# Nanobody mutants against an avian B30.2/SPRY domain-containing protein

The target is a B30.2/SPRY domain-containing protein from birds.

Target sequence: MLVSKMEGEEVESLDSEVEERSRRADVTLDPNTANPFLLLADDRRDVRRGDVWASLPDGPERFGTEPCVLAERGFSSGQHYWEVDVADGGDWWAVGVAQHSVRRKGILNFAPQEGIWAVGQWFGQYYAFTCPDWTTLCLAQLPRAIRISLDFEGGQVAFADAESKAQIFAFCLASCPGEMLYPWLWVGKDSWLKLWRERGGQGQN

Starting nanobody, numbered sequentially rather than by an antibody scheme: QLQLVESGGGLVQAGGSMRLSCAASRNIRLYEMGWHRQAPGKQRELVAKIFVRNTKYADSVKGRFTISRDNTKNTVYLQMNSLKVEDTAVYYCAAEDAFFGEYYWGQGTQVTVSS

Predicted structure:
Amino acid sequence: MLVSKMEGEEVESLDSEVEERSRRADVTLDPNTANPFLLLADDRRDVRRGDVWASLPDGPERFGTEPCVLAERGFSSGQHYWEVDVADGGDWWAVGVAQHSVRRKGILNFAPQEGIWAVGQWFGQYYAFTCPDWTTLCLAQLPRAIRISLDFEGGQVAFADAESKAQIFAFCLASCPGEMLYPWLWVGKDSWLKLWRERGGQGQN
Amino acid sequence: QLQLVESGGGLVQAGGSMRLSCAASRNIRLYEMGWHRQAPGKQRELVAKIFVRNTKYADSVKGRFTISRDNTKNTVYLQMNSLKVEDTAVYYCAAEDAFFGEYYWGQGTQVTVSS
Repeated sequence: MLVSKMEGEEVESLDSEVEERSRRADVTLDPNTANPFLLLADDRRDVRRGDVWASLPDGPERFGTEPCVLAERGFSSGQHYWEVDVADGGDWWAVGVAQHSVRRKGILNFAPQEGIWAVGQWFGQYYAFTCPDWTTLCLAQLPRAIRISLDFEGGQVAFADAESKAQIFAFCLASCPGEMLYPWLWVGKDSWLKLWRERGGQGQN
Repeated sequence: QLQLVESGGGLVQAGGSMRLSCAASRNIRLYEMGWHRQAPGKQRELVAKIFVRNTKYADSVKGRFTISRDNTKNTVYLQMNSLKVEDTAVYYCAAEDAFFGEYYWGQGTQVTVSS
């Protein structure tokens, strides 16, 4: 009896997985927004911090101080998710979303009132970028990759372990100014962040 | 270039209290701030460090010392209570940045605990 009903719910769960996969965003980084220290791969699906301040055009959309970059595609409605491989992120990195109007020049205050909703690792410790103080995240297991889920209907940006699906943190978007939100990365020293995940390795595909 | 200036050191009797301050020359929100000390003839050792609200202390000072920071004043504090003669040392303010991973040090302030 219970097994049969669970099998029916598993079929509905598979239908939900197909709908969930259709919400996966294809994220590529926008080189016009990238801080000059950042090195983007040719396919714009990974980024690392370089050692040289590149000679790049100083456009109004380029982050001129913080080692940040935005994705090319932003969202203003619906439900979307993408994943960032953070296994080689080292001790300093952050992932999340930012408003289109986020400040590009000068030092940022990483918090929702500055138009940034993110989690990251700084000095070996995980944080959610909450206000007035960042929230320490005590994770049982450090994620190899983080799933960022942006839900305009539910008003939420959620962060989860991409493999286990365990929730890491979620922000409420109740005061969003109706502006487009873009995938956003902060890339510190020796950090390498990837918008693709290897599905190989031991028992994965 | 980040500059750190310590103050508040001096002579204190054992069992007494003292508060050290470290003024930074610019915004420190992206720095892990800390206090280290070096006793005569010994290696410099970590005393306490702080980033956001997360603190770490050397075992020898737990329960007696408290590190805190005020980012609006670019200042870090070390409250030292129940001082012992073995706490006698030069105390240094330190900062590690997240962007470059580099360390910055103050010139130090002498703390002398008399019996």

All structures and binding outcomes described here are computed predictions, and none has been measured.

(1) The change R29I, in CDR1, is predicted to weaken binding. In the starting design, which is the initial parent sequence, Arg29 only grazes target Asn109 and Phe110. Isoleucine replaces its long, charged side chain with a short hydrophobic one, and the mutant cannot be placed reliably on the target. Such light contacts do not explain the loss.

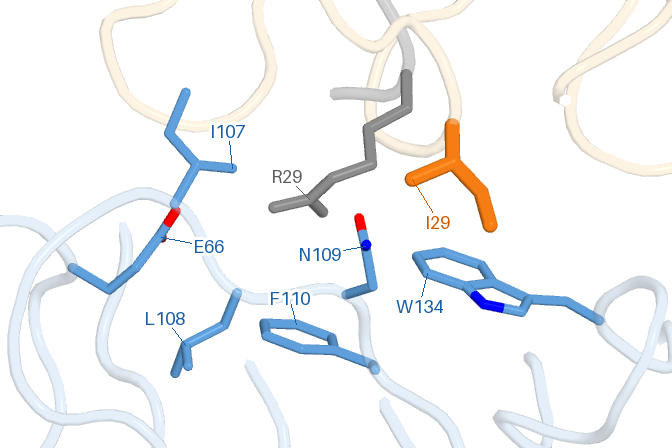
R29I near target Asn109 and Phe110, with the old side chain in gray, the new one in orange and target residues in blue. These views use one predicted model apiece and draw its polar contacts as dashes; the description keeps to bonds found in a majority of the models.

(2) With D97V, in CDR3, predicted affinity decreases sharply. Binder Asp97 makes only marginal contact with target Phe123. Valine might seem a better neighbour for an aromatic ring, yet the model finds no dependable binding position. The aspartate may matter more to the shape of CDR3 than to direct contact.

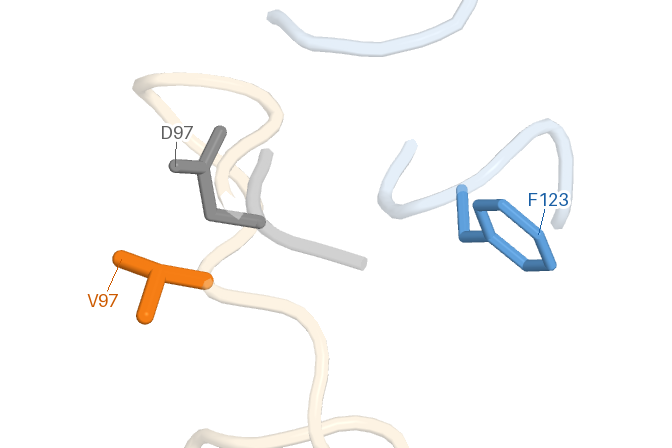
D97V beside target Phe123.

(3) D97M, at the same position, also has a large negative predicted effect. Methionine is flexible and unbranched, but its placement near target Phe123 is likewise unresolved. Valine's branching is therefore unlikely to be the whole problem. Both mutants lose a small carboxylate side chain, which is the more plausible common cause.

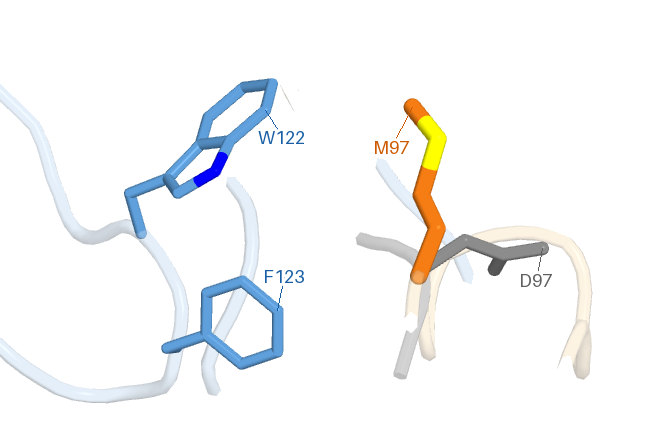
D97M with target Trp122 and Phe123.

(4) The CDR1 mutant E32Y is much less likely to bind, by the model. Binder Glu32 rests against target Phe123. Tyrosine could in principle stack on that ring, but no credible complex emerges. Either the added bulk or the lost charge could be responsible.

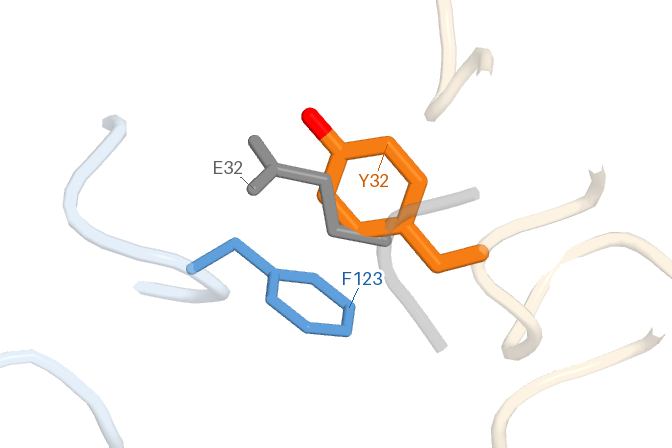
E32Y next to target Phe123.

(5) L30P and Y31T, made together in CDR1, lower predicted affinity. In the parent sequence, Leu30 lies against target Phe110 and Tyr31 brushes target Phe123, while the mutant's contacts are uncertain. Proline restricts the backbone and threonine removes an aromatic ring, so either could disturb the loop, and their effects cannot be separated.

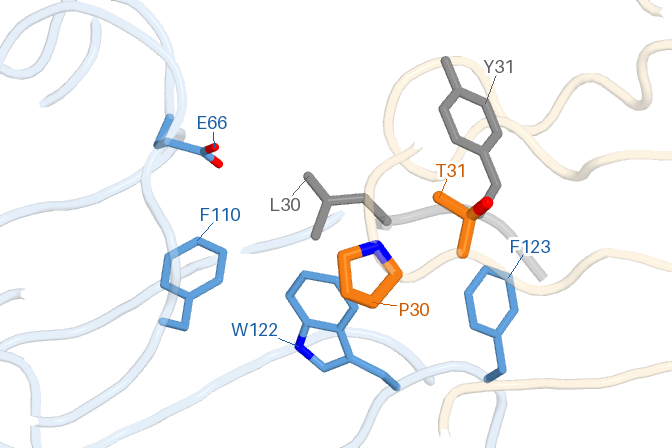
L30P and Y31T overlaid on the parent's pose, near target Phe110 and Phe123.

(6) F51M, in CDR2, is predicted to weaken binding greatly. Binder Phe51 sits among target Trp122, Phe123, Tyr127 and Trp134, and its backbone forms a hydrogen bond to Tyr127. The mutant has no well-defined docking position. Methionine is still hydrophobic, which suggests that this aromatic cluster also needs the shape of a flat phenyl ring. The starting design remains the parent sequence.

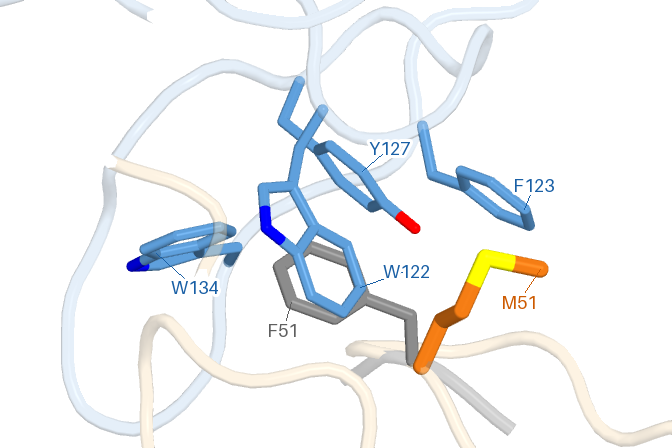
F51M among target Trp122, Phe123, Tyr127 and Trp134.

(7) For F99Y with F100E, both in CDR3, the predicted effect is large and positive. Both original phenylalanines lie against target Phe37, and binder Phe99 also contacts target Arg49 and Pro67. Tyr99 keeps the backbone hydrogen bond to Arg49 and the Pro67 contact, adds a hydrogen bond to target Glu66, and packs against Glu66 and Trp186. Binder Glu100 forms a salt bridge with Arg49, while binder Ala98 loses contact with target Phe123. The more polar side chains appear to suit this charged patch, although this mutant cannot divide the credit between them. Both changes enter the parent sequence.

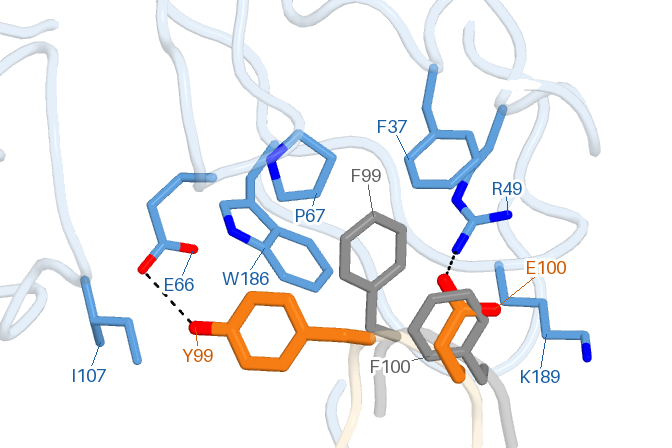
F99Y and F100E with target Phe37, Arg49, Glu66, Pro67 and Trp186.

(8) Combining E32V in CDR1 with D97I in CDR3 decreases predicted affinity steeply. Binder Glu32 leans on target Phe123, and binder Asp97 lightly touches target Trp92 and Phe123. With both acids replaced by branched hydrophobic residues, the model cannot settle on a complex. Neither change is isolated, but the result agrees with the earlier losses at each position.

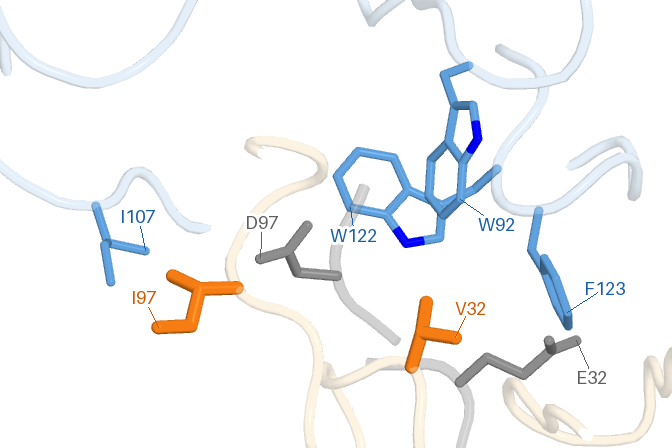
E32V and D97I near target Trp92, Trp122 and Phe123.

(9) The reversion Y99F, which leaves binder Glu100 in place, makes the nanobody far less likely to bind, by the model. Tyr99 has a hydrogen bond to target Glu66 and fits against Glu66, Pro67 and Trp186. Phenylalanine lacks only the hydroxyl, yet the mutant cannot be positioned with confidence. Glu100 alone therefore does not account for the gain in mutant 7, and the tyrosine hydroxyl probably contributes through hydrogen bonding.

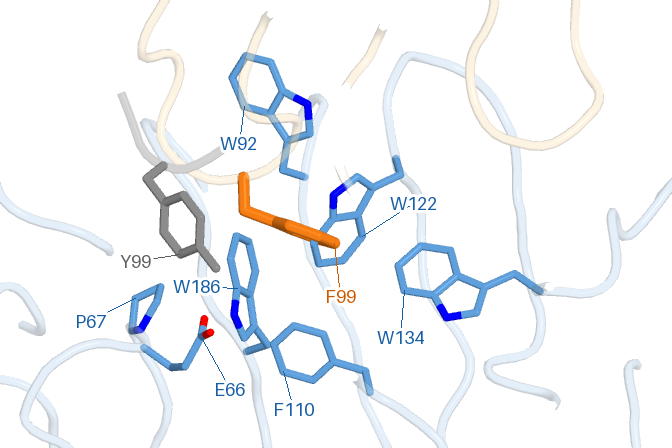
Y99F overlaid on the parent's pose, with target Glu66, Pro67 and Trp186.

(10) F51Y has a strongly negative predicted effect. Binder Phe51 still lies among target Trp122, Phe123, Tyr127 and Trp134, and tyrosine gives no reliable arrangement there. The ring is preserved, so the added hydroxyl may crowd the site or be buried without a partner. Together with F51M, this suggests a need for both ring shape and nonpolar character.

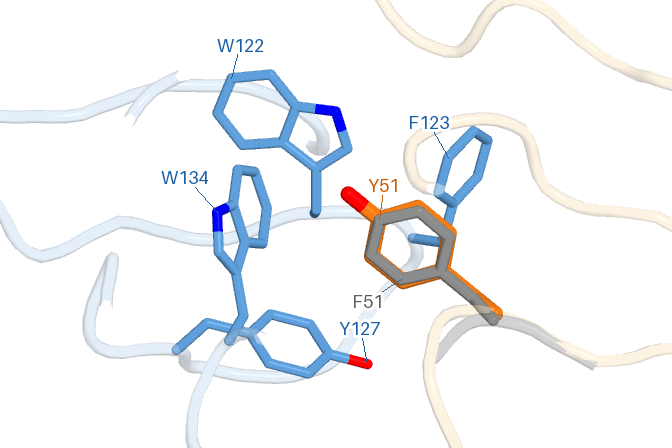
F51Y overlaid on the parent's pose, among target Trp122, Phe123, Tyr127 and Trp134.

(11) R53K, in CDR2, leaves predicted affinity essentially unchanged. Arginine and lysine each form a salt bridge with target Asp133, so either positive side chain seems adequate for this contact. The parent sequence keeps Arg53.

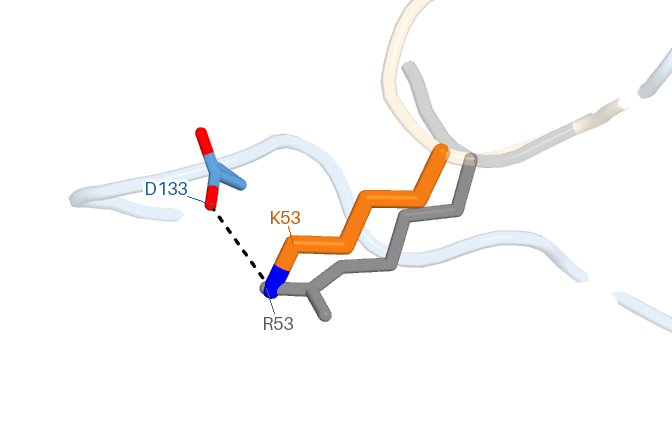
R53K beside target Asp133.

(12) A98I, in CDR3, is predicted to weaken binding substantially. Binder Ala98 fits against target Trp92 and Trp122, whereas the mutant has no convincing bound position. Although isoleucine offers more hydrophobic surface, there may be room for little more than a methyl group beside these rings.

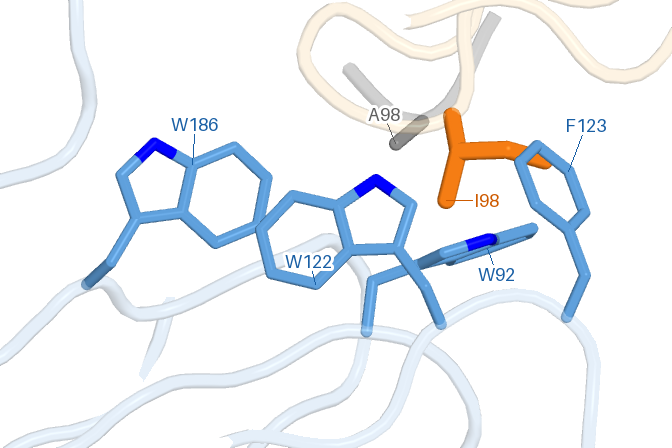
A98I overlaid on the parent's pose, near target Trp92 and Trp122.

(13) With L30R, in CDR1, predicted affinity increases. Leu30 contacts target Phe110 and Trp134. Arg30 instead forms a salt bridge with target Glu66 and a hydrogen bond to the backbone of target Leu108, and it lies along Ile107, Asn109, Trp122 and Trp134. Arginine probably suits the site because its long stem can pack while its charged tip reaches polar partners. The nanobody also shifts: its Asn27 meets target Asn109, and its Arg29 and framework Asn71 gain hydrogen bonds to the backbone of target Pro132. In exchange, binder Glu32 and Phe51 leave target Phe123, and binder Asn54 loses its hydrogen bond to target Tyr127. L30R is carried forward.

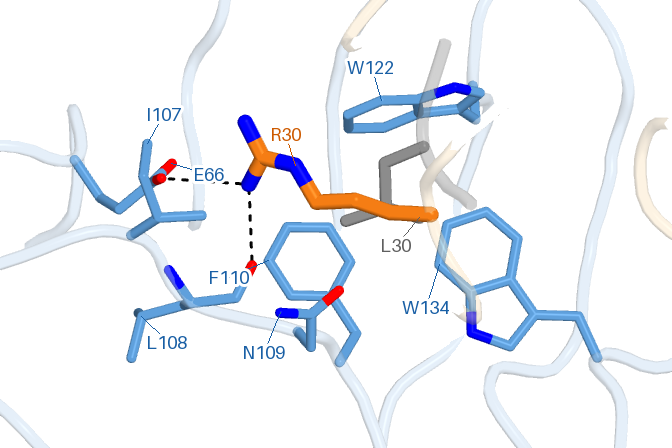
L30R with target Glu66, Ile107, Leu108, Asn109, Trp122 and Trp134.

(14) The predicted effect of Y31I, in CDR1, is about neutral. Tyr31 only skims target Ile107 and Asn109, and Ile31 makes no consistent contact. Elsewhere, binder Arg29 gains contact with Asn109 and a hydrogen bond to the backbone of target Thr130, while binder Thr72 leaves target Pro132. Position 31 appears peripheral in this arrangement, and the change is not kept.

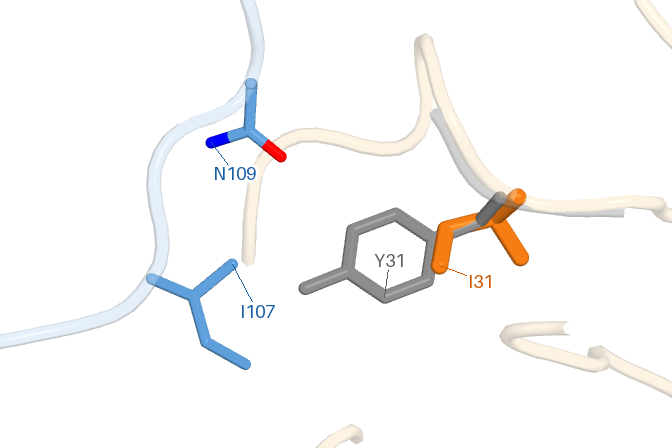
Y31I near target Ile107 and Asn109.

(15) R30N causes a large decrease in predicted affinity. Binder Arg30 links target Glu66, the Leu108 backbone and the surface around Trp122 and Trp134, and the mutant yields no trustworthy complex. Asparagine can form hydrogen bonds but is short and uncharged. Since leucine also fares worse than arginine, reach and positive charge probably both matter.

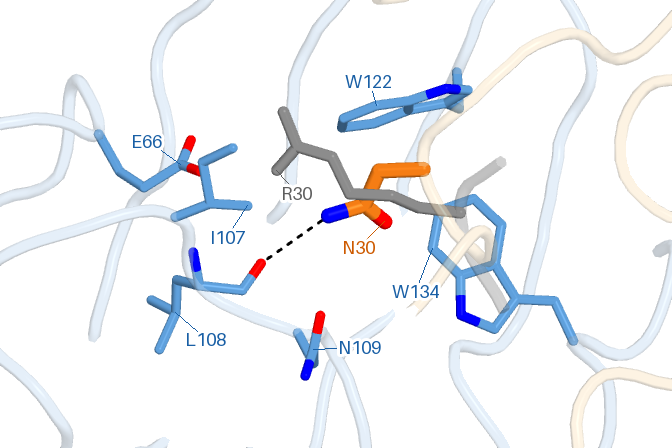
R30N with target Glu66, Leu108, Trp122 and Trp134.

(16) R29I, now made in the current parent sequence, is predicted to strengthen binding. Arg29 contacts target Ala111 and Trp134 and forms hydrogen bonds to target Gln113 and the Pro132 backbone. Ile29 gives up those bonds and settles against target Asn109, Asp133 and Trp134, while binder Thr72 loses contact with Pro132. The same change is unfavorable in mutant 1, so its effect depends on the surrounding sequence. The shift that accompanies L30R may bring this position to a surface that suits a compact hydrophobic side chain, although the CDR3 changes could also contribute. Ile29 joins the parent sequence.

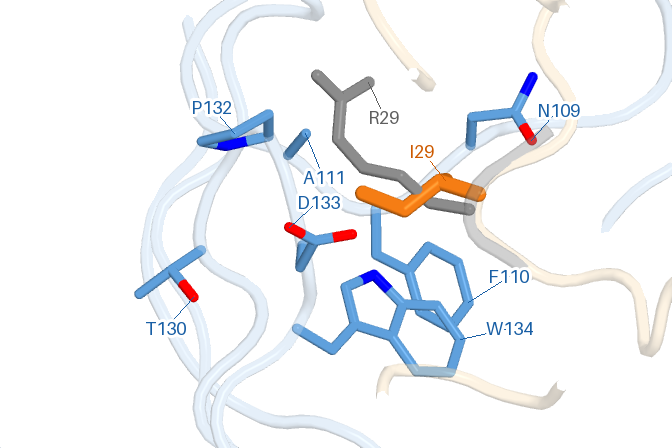
R29I with target Asn109, Ala111, Pro132, Asp133 and Trp134.

(17) The CDR3 mutant Y103A is about as likely to bind as the parent sequence, by the model. Neither tyrosine nor alanine makes a persistent target contact here, which probably explains why the ring is dispensable. A contact between binder Ala98 and target Phe123, present again in this parent, is lost without evident cost. Tyr103 is retained.

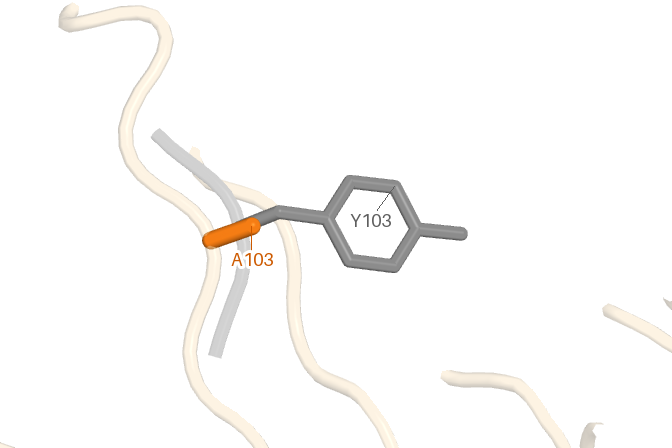
Y103A, with no target residue close enough to be drawn.

The best design overall is mutant 16, which carries R29I, L30R, F99Y and F100E. It is predicted to bind far better than the starting nanobody, and its interface is modelled with confidence.

Final sequence: QLQLVESGGGLVQAGGSMRLSCAASRNIIRYEMGWHRQAPGKQRELVAKIFVRNTKYADSVKGRFTISRDNTKNTVYLQMNSLKVEDTAVYYCAAEDAYEGEYYWGQGTQVTVSS

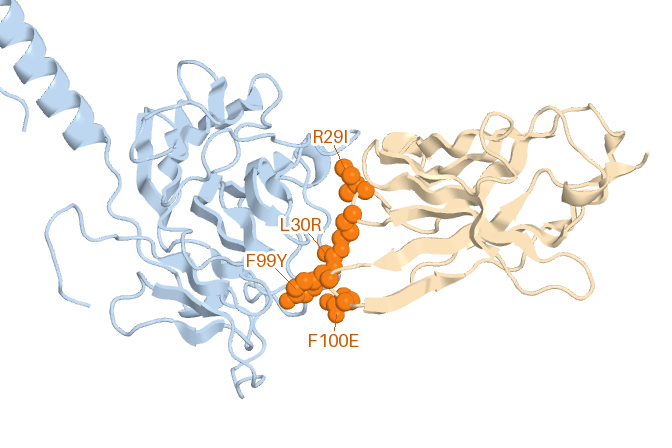
The whole final complex, with the target in pale blue, the binder in pale orange and side chains that differ from the start as orange spheres.

The predictions favor a binder that covers the target's aromatic surface around Trp122, Tyr127 and Trp134 while pairing with nearby polar groups. In CDR1, they favor a long, positive Arg30 that reaches target Glu66 and, once the other retained changes are present, a hydrophobic Ile29 against target Trp134. In CDR2, they favor the nonpolar ring of Phe51, with Val52 packing beside it. Binder Asn27 and Asn71 add contacts whose importance is untested.

In CDR3, the predictions favor a small Ala98 and a hydroxyl-bearing ring at position 99. In the final complex, Tyr99 lies against target Trp92, Trp122, Trp186, Gly188 and Lys189 and forms hydrogen bonds with Lys189 rather than Glu66, so the preference for tyrosine is clearer than its exact partner. The earlier salt bridge from binder Glu100 is not among the final contacts, and that residue's own contribution remains uncertain.

The model disfavors methionine or tyrosine at binder position 51, asparagine at 30, isoleucine at 98, and removal of the Tyr99 hydroxyl. It also disfavors hydrophobic or aromatic replacements for Glu32 and hydrophobic ones for Asp97, even though these acids make little direct contact with the target.